# Nanobody variants at a helix and strand surface of Cytophaga arsenate reductase

The target is an arsenate reductase from Cytophaga, or possibly one domain of it. The binder is a 125-residue nanobody, numbered sequentially rather than by an antibody scheme.

Target sequence: MPNITLFGIKNCDTMQKAFHWLDSKHIAYTFHDFKKGNLTQEDVSFWLKDLTIEEVINKKGTTWKKLSEDEKNAVSNENAAIELILKNPSLVKRPLVQMGKKHVVGFNPEQWDILFS

Starting binder sequence: DVQLVESGGGSVQAGGSLRLSCAASGKTDNINVMGWFRQAPGKEREGVAAGNAVIDSTYYADSVKGRFTVSLDNAENTVYLQMNSLKPEDTALYYCAATERVSGLYGAPEAYQYWGQGTQVTVSS

Backbone model:
Amino acid sequence: MPNITLFGIKNCDTMQKAFHWLDSKHIAYTFHDFKKGNLTQEDVSFWLKDLTIEEVINKKGTTWKKLSEDEKNAVSNENAAIELILKNPSLVKRPLVQMGKKHVVGFNPEQWDILFS
Amino acid sequence: DVQLVESGGGSVQAGGSLRLSCAASGKTDNINVMGWFRQAPGKEREGVAAGNAVIDSTYYADSVKGRFTVSLDNAENTVYLQMNSLKPEDTALYYCAATERVSGLYGAPEAYQYWGQGTQVTVSS
């Protein structure tokens, strides 16, 4: 089993469900809390080697809706998207799960039963 | 790096109580589990209690359930161990341990990245 890192916000209901699911299966993980302000350019760049910008960014939330049209249009550029994510970590769909070089976005117990088996 | 400093050890009569504390300092941002281990002379280090800051769960060794209580202060990066109804067999060097990696193996020393130097607890008859 590769090292598993979850990125997100601790007090989110979906994150808590994911944590409890992992604990119940005895699957080891590290948690990277966006609210602690420790997300780096290197972290996001690594995600984008496996995921598209559209897979990472939550365009349905209030953080996205509050962005200017210039900011929204700029996310097609990878460097601009990285900068935007670093300034607004709440844009990241959660949980974002890193398993070696592969990533999974969102918590789905049926999918996770297959992925972590 | 992370440094762990224990305090609160000492000598007490059987049936007494002690409270241990352990403060973490340094790069503590991603510490997710803190716990307590103990080692009596000639014995292997064994897990005593631990707390998971990511979910509100605790672990206790069977020998201490109902007598010991672990608690975490996430804002202070501090773990406490309240030890009540102490017995002579609780005599040991008590170590604080911490880790970023949550494995569900709370009583396993190999699951922990960081260790304190220990604080002695002595319980006399």
């Amino acid at each position: 089993m590769p090292n598993i890192t979850l990125f997100g916000i601790k007090n989110c209901d979906t994150m808590q469900k994911a944590f409890h699911w992992l604990d119940s299966k005895h699957i080891a993980y590290t948690f990277h809390d966006f609210k602690k302000g420790n997300l780096t350019q290197e972290d996001v760049s690594f995600w984008l080697k496996d995921l598209t910008i559209e897979e990472v960014i939550n365009k349905k939330g209030t953080t996205w809706k509050k962005l200017s049209e210039d900011e929204k249009n700029a996310v097609s550029n990878e460097n601009a998207a990285i900068e935007l994510i670093l300034k607004n970590p709440s844009l990241v769909k959660r949980p974002l799960v890193q398993m070696g070089k592969k990533h999974v976005v969102g918590f789905n117990p049926e999918q996770w039963d297959i992925l972590f088996s | 790096d992370v440094q762990l400093v224990e305090s609160g050890g000492g000598s007490v009569q059987a049936g007494g109580s002690l409270r241990l504390s352990c403060a973490a300092s340094g790069k503590t941002d991603n510490i997710n589990v803190m716990g307590w281990f103990r080692q009596a002379p000639g014995k292997e280090r064994e897990g005593v209690a631990a707390g998971n800051a990511v979910i509100d769960s605790t672990y206790y060794a069977d020998s201490v359930k109902g007598r010991f209580t672990v608690s975490l202060d996430n804002a202070e990066n501090t773990v406490y161990l309240q030890m009540n109804s102490l017995k002579p067999e609780d005599t040991a060097l008590y170590y604080c341990a911490a880790t970023e990696r949550v494995s569900g193996l709370y009583g396993a020393p190999e699951a922990y990245q960081y260790w304190g130097q220990g604080t002695q607890v002595t319980v006399s008859s």

The site spans a target helix bearing Gln16, Phe19, His20 and Asp23, a strand running from Tyr29 to His32, and loop residues including Lys10, Ala28 and Lys36. Structures and outcomes alike are computed rather than measured. Each variant is built on and compared with the template, the best design up to that point. Edits always refer to the binder.

## CDR2 and the target helix

The first variant, p.Ile55Tyr, replaces a CDR2 residue that rests against Phe19, His20 and Asp23 of the target. Its predicted affinity comes out far behind the template's, and the edit is dropped. No reliable complex emerges, so the new contacts are unknown, but a rigid phenol ring may be too large for this spot on the helix.

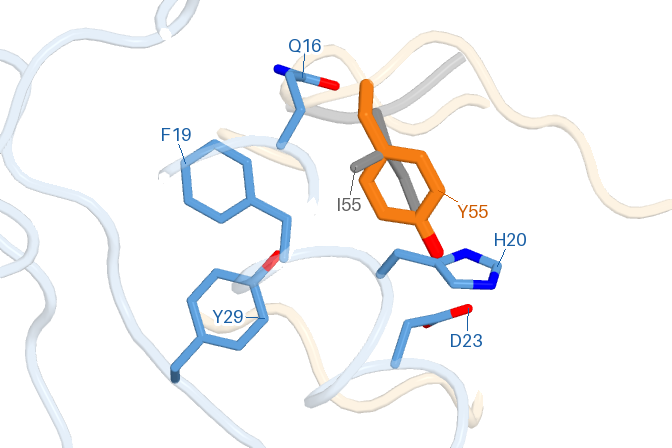
The p.Ile55Tyr edit near target Phe19, His20 and Asp23, with the old side chain gray, the new one orange and target residues blue. These views use one predicted model apiece and draw its polar contacts as dashes; the description keeps to bonds found in a majority of the models.

In p.Asp29Trp/p.Asn32Leu/p.Ile55Tyr, the same edit joins two in CDR1. Binder Asp29 makes a backbone hydrogen bond to target Lys36, and binder Asn32 grazes target Thr30 and Phe31. Binding is expected to decrease sharply, and the template stays. The placement is again uncertain. Tyr55 alone could account for this, so little is learned about the CDR1 edits.

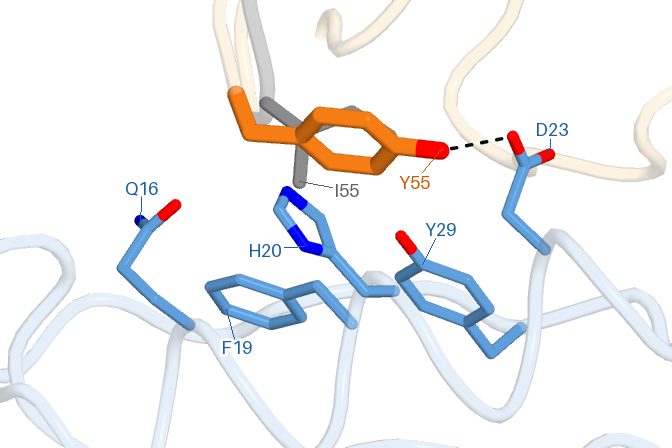
The p.Ile55Tyr edit of the triple variant, with target Gln16, Phe19, His20, Asp23 and Tyr29.

## CDR3 and CDR1 around the target strand

The variant p.Glu100Asp/p.Gly104Leu alters two lightly engaged CDR3 residues: Glu100 brushes target Tyr29 and Thr30, and Gly104 brushes target Asp23. With these edits, engagement will likely be severely impaired, and neither is kept. The model yields no dependable pose. Leucine may deny the loop a conformation open to glycine, but its effect cannot be separated from that of the shortened acid.

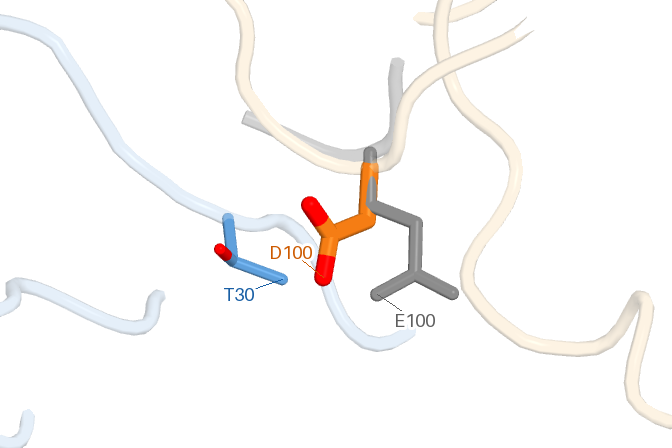
The p.Glu100Asp edit beside target Thr30.

The edit p.Tyr106Asp removes a CDR3 tyrosine that hydrogen-bonds to target Asp23. It appears to compromise predicted binding heavily and is discarded. No credible pose remains to inspect. Plausibly, exchanging a hydrogen-bond donor for a carboxylate sets two negative charges near each other, while also removing a ring that may support the loop.

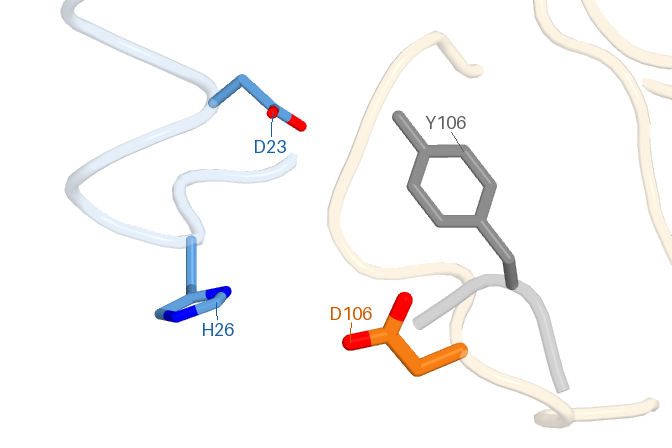
The p.Tyr106Asp edit with target Asp23 and His26.

With p.Glu100Pro, the glutamate that skims target Tyr29 and Thr30 is changed on its own. The computed effect is favorable, and this variant becomes the template. Pro100 touches target Tyr29, Thr30 and Phe31 only lightly. Elsewhere, binder Asn32 gains a hydrogen bond to the backbone of target Phe31, while binder Asp29 loses its bond to target Lys36. Proline restricts the backbone and carries no charge, so it may help the loops settle against the strand.

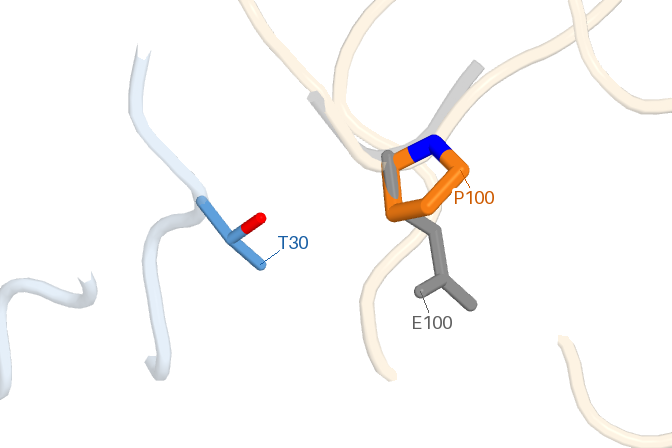
The p.Glu100Pro edit beside target Thr30.

The edit p.Asn32Glu replaces the CDR1 amide now bonded to the backbone of target Phe31. Predicted affinity falls far below that of the template, which is retained. The complex cannot be modelled with confidence. Glutamate is longer, is charged and cannot donate a hydrogen bond, which probably suits it poorly to a close approach to the strand backbone.

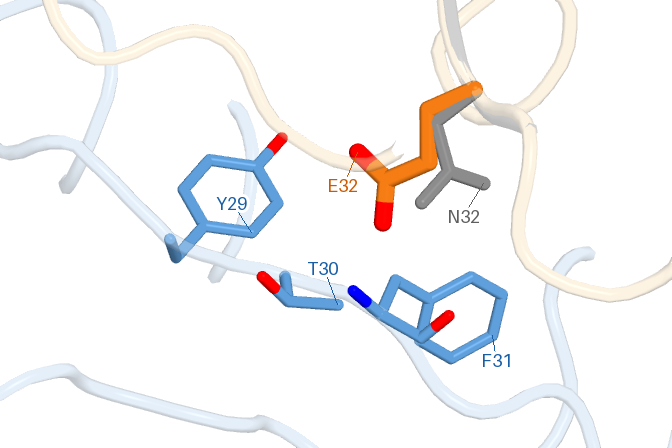
The p.Asn32Glu variant laid onto the template's pose, with target Tyr29, Thr30 and Phe31.

In p.Pro100Tyr, an aromatic residue replaces the proline lying loosely against target Tyr29, Thr30 and Phe31. Binding is expected to decrease, so Pro100 stays. Tyr100 makes only glancing contact with target Tyr29 and Thr30, although binder Asp29 now meets target Asn38. The larger ring finds no extra packing, suggesting that backbone shape matters more here than side-chain surface.

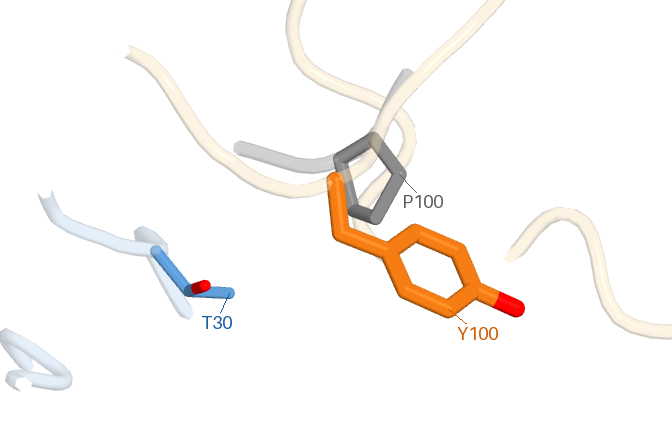
The p.Pro100Tyr edit beside target Thr30.

The variant p.Asp56Phe/p.Arg101Tyr/p.Val102Thr spans CDR2 and CDR3. Binder Asp56 forms a salt bridge with target Lys10, Arg101 lies against target Ala28, and Val102 both packs against target Tyr29 and shares a backbone hydrogen bond with it. Engagement will likely be greatly impaired, and the edits are set aside. No trustworthy pose results. Losing the ion pair and putting a hydroxyl into a nonpolar contact are both plausible costs, but no single edit can be blamed.

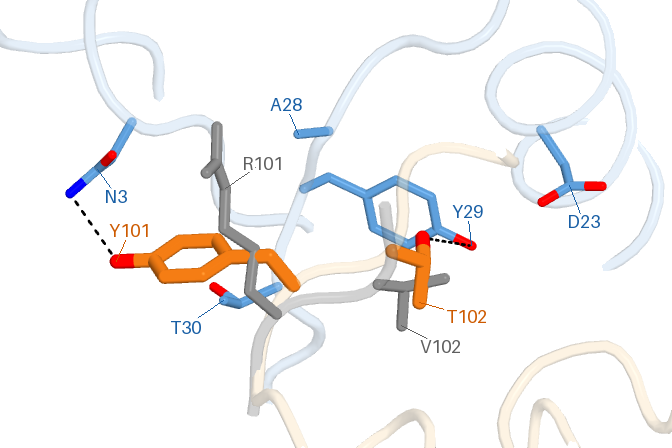
The p.Val102Thr and p.Arg101Tyr edits with target Asn3, Asp23, Ala28, Tyr29 and Thr30.

In p.Asp29Phe/p.Val102Leu/p.Ser103Ile, the binder valine paired with target Tyr29 changes along with two marginal contacts, Asp29 near target Lys36 and Ser103 near target Ala28. The combination appears to compromise modelled binding severely and is not kept. Its position on the target is unresolved. Both variants that replace Val102 fare badly, consistent with a need for a compact, nonpolar residue there, though each carries other edits.

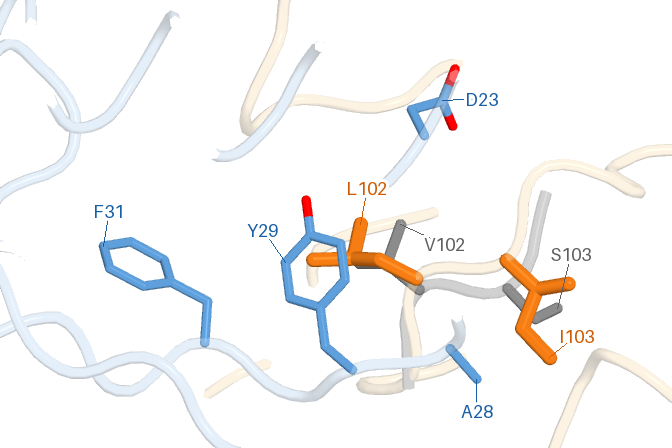
The p.Val102Leu and p.Ser103Ile edits with target Asp23, Ala28, Tyr29 and Phe31.

## The helix face and the strand flanks

The edit p.Ile55Leu exchanges isomers at a position that, in the current template, contacts target Phe19 and His20. The predicted effect is favorable, and the variant becomes the template. Leu55 reaches target Asp23 as well, and binder framework residue Asn74 gains a hydrogen bond to target Lys36. Moving the branch point outward probably fits the helix better without the bulk of tyrosine.

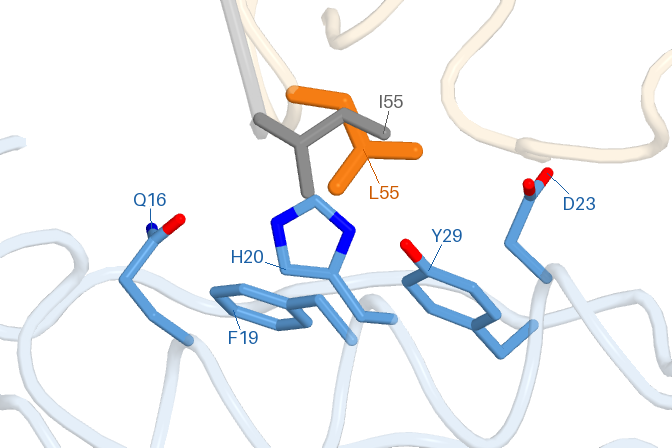
The p.Ile55Leu edit with target Gln16, Phe19, His20, Asp23 and Tyr29.

The variant p.Arg101Trp/p.Ala111Phe introduces two aromatic residues into CDR3. Arg101 hydrogen-bonds to target Asn3 and rests on Ala28, whereas Ala111 has no persistent target contact. Computed affinity comes out behind the template's, and the pair is dropped. Trp101 covers target Ala28, Tyr29 and Thr30, Phe111 meets target Met1, and binder Pro100 presses on target Thr30. The added packing does not explain the decline, which could reflect the lost hydrogen bond or a cost of Phe111.

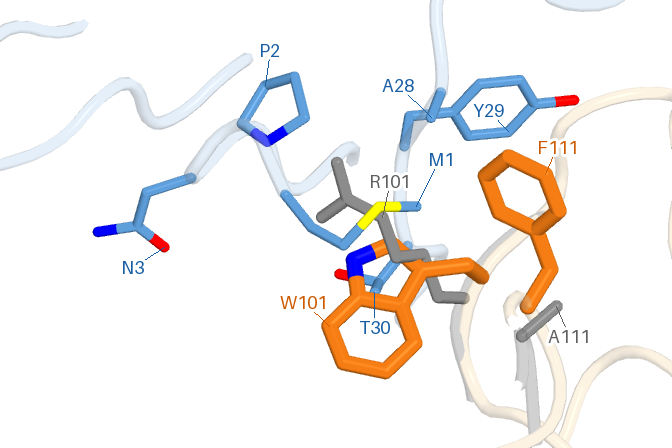
The p.Arg101Trp and p.Ala111Phe edits with target Met1, Pro2, Asn3, Ala28, Tyr29 and Thr30.

The edit p.Asn30Asp adds a charge to a CDR1 residue that grazes the target from Thr30 to Asp33. Binding is expected to stay about level, and the template is unchanged. Binder Asp30 packs against target Thr30, while the bond between binder Asn74 and target Lys36 disappears. These changes may offset each other, or the position may simply tolerate either similarly shaped residue.

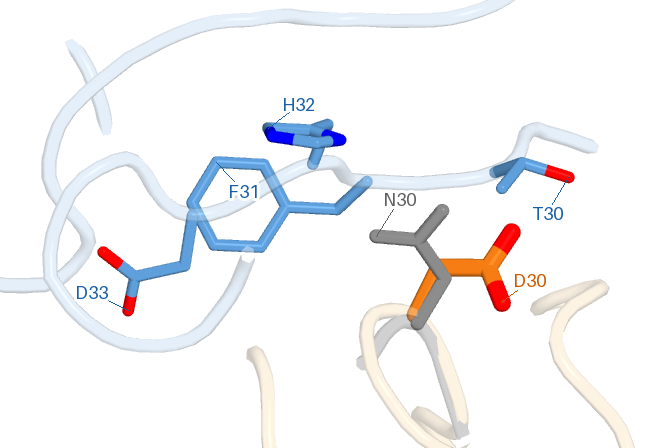
The p.Asn30Asp edit with target Thr30, Phe31, His32 and Asp33.

In p.Val54Glu, the edited CDR2 residue sits against target Phe19, Tyr29 and Phe31. Engagement will likely be strongly impaired, so Val54 remains. No convincing complex is obtained. The three aromatic residues form a largely nonpolar patch between helix and strand, where burying a carboxylate would probably be costly.

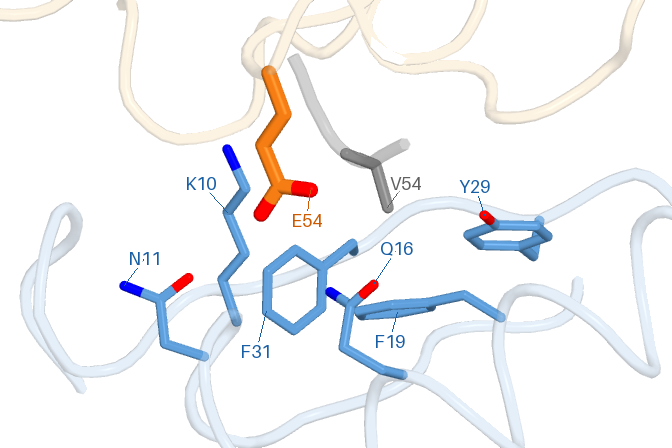
The p.Val54Glu variant laid onto the template's pose, with target Lys10, Gln16, Phe19, Tyr29 and Phe31.

## CDR1 and CDR3 at the margins of the site

The variant p.Asn30Asp/p.Arg101Trp/p.Ser103Gln combines two earlier edits with a new one. In the template, binder Asn30 skims the target strand, Arg101 engages target Asn3 and Ala28, and Ser103 just reaches Ala28. The combination appears to boost predicted binding and becomes the template. Trp101 spreads over target Asn3, Ala28, Tyr29 and Thr30, Gln103 rests on Ala28, and Asp30 brushes target His32. Broader CDR3 packing is a plausible reason, since Asp30 alone has little effect. Trp101 also occurs in a weaker variant, however, and neither CDR3 edit is tested singly.

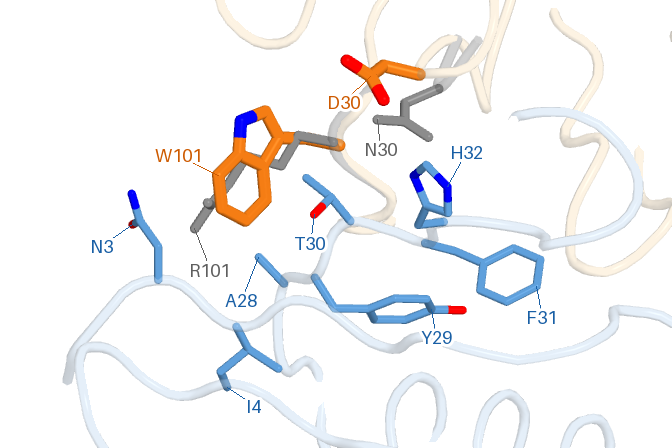
The p.Arg101Trp and p.Asn30Asp edits with target Asn3 and the stretch from Ala28 to His32.

In p.Asp29Pro/p.Gly107Leu, binder Asp29 has only faint contact with target Lys36, Gly37 and Asn38, and Gly107 has no lasting contact. The modelled effect is favorable, and both edits are carried forward. Pro29 grazes target His32, and Leu107 makes no steady contact either. Binder Asp30 now packs against target His32, and binder Asn74 against target Lys36. Both edits reduce backbone freedom, so the benefit may come indirectly through loop shape, though their shares are unknown.

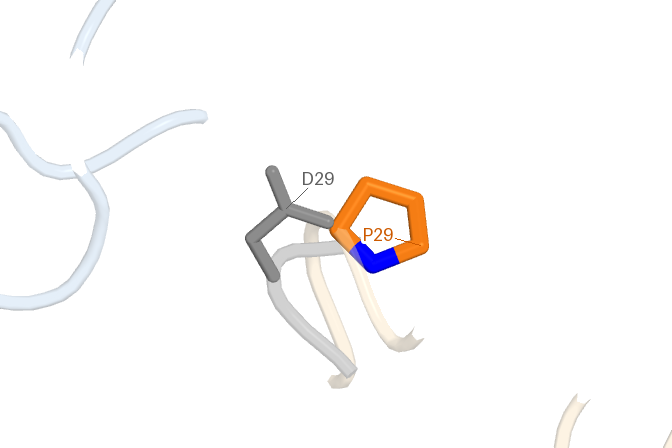
The p.Asp29Pro edit, with the template laid onto the variant's pose and no target residue close enough to draw.

## The assembled interface

The best design overall is p.Asp29Pro/p.Asn30Asp/p.Ile55Leu/p.Glu100Pro/p.Arg101Trp/p.Ser103Gln/p.Gly107Leu. It is predicted to bind far better than the starting nanobody, and its interface is modelled with confidence.

Final binder sequence: DVQLVESGGGSVQAGGSLRLSCAASGKTPDINVMGWFRQAPGKEREGVAAGNAVLDSTYYADSVKGRFTVSLDNAENTVYLQMNSLKPEDTALYYCAATPWVQGLYLAPEAYQYWGQGTQVTVSS

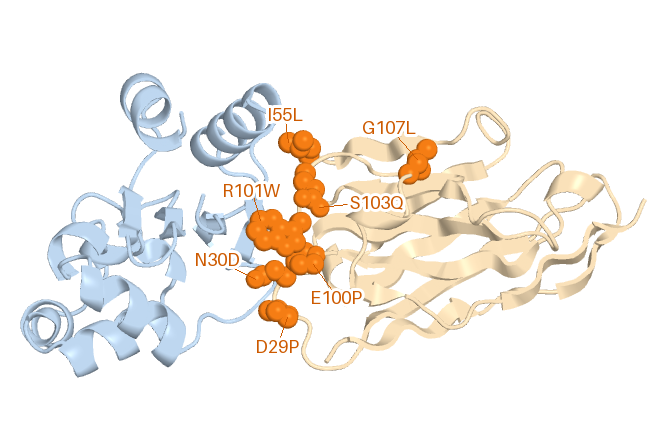
The whole final complex, with the target pale blue, the binder pale orange and side chains that differ from the start as orange spheres.

On the target's aromatic patch and helix, the predictions favor modest aliphatic side chains: binder Val54 against Phe19, Tyr29 and Phe31, and binder Leu55 against Phe19, His20 and Asp23. Along the strand they favor backbone hydrogen bonds, from the main chain of binder Val102 to target Tyr29 and from the neutral amide of binder Asn32 to target Phe31, with proline at binder position 100. Binder Trp101 and Gln103 add packing around target Ala28, although they, like Pro29 and Leu107, are supported only in combination.

Polar partners line the rim. Target Lys10 takes a salt bridge from binder Asp56 and a backbone hydrogen bond from Ala53. Target Lys36 bonds to the backbone of binder Ile31 and to framework Asn74 and Asn77, and target His32 bonds to binder Asp30.

The predictions disfavor tyrosine at binder positions 55 and 100, glutamate at 32 and 54, and aspartate in place of Tyr106, even though that tyrosine is not among the main contacts of the final model. More tentatively, they argue for leaving binder Asp56, Val102 and Gly104 unchanged.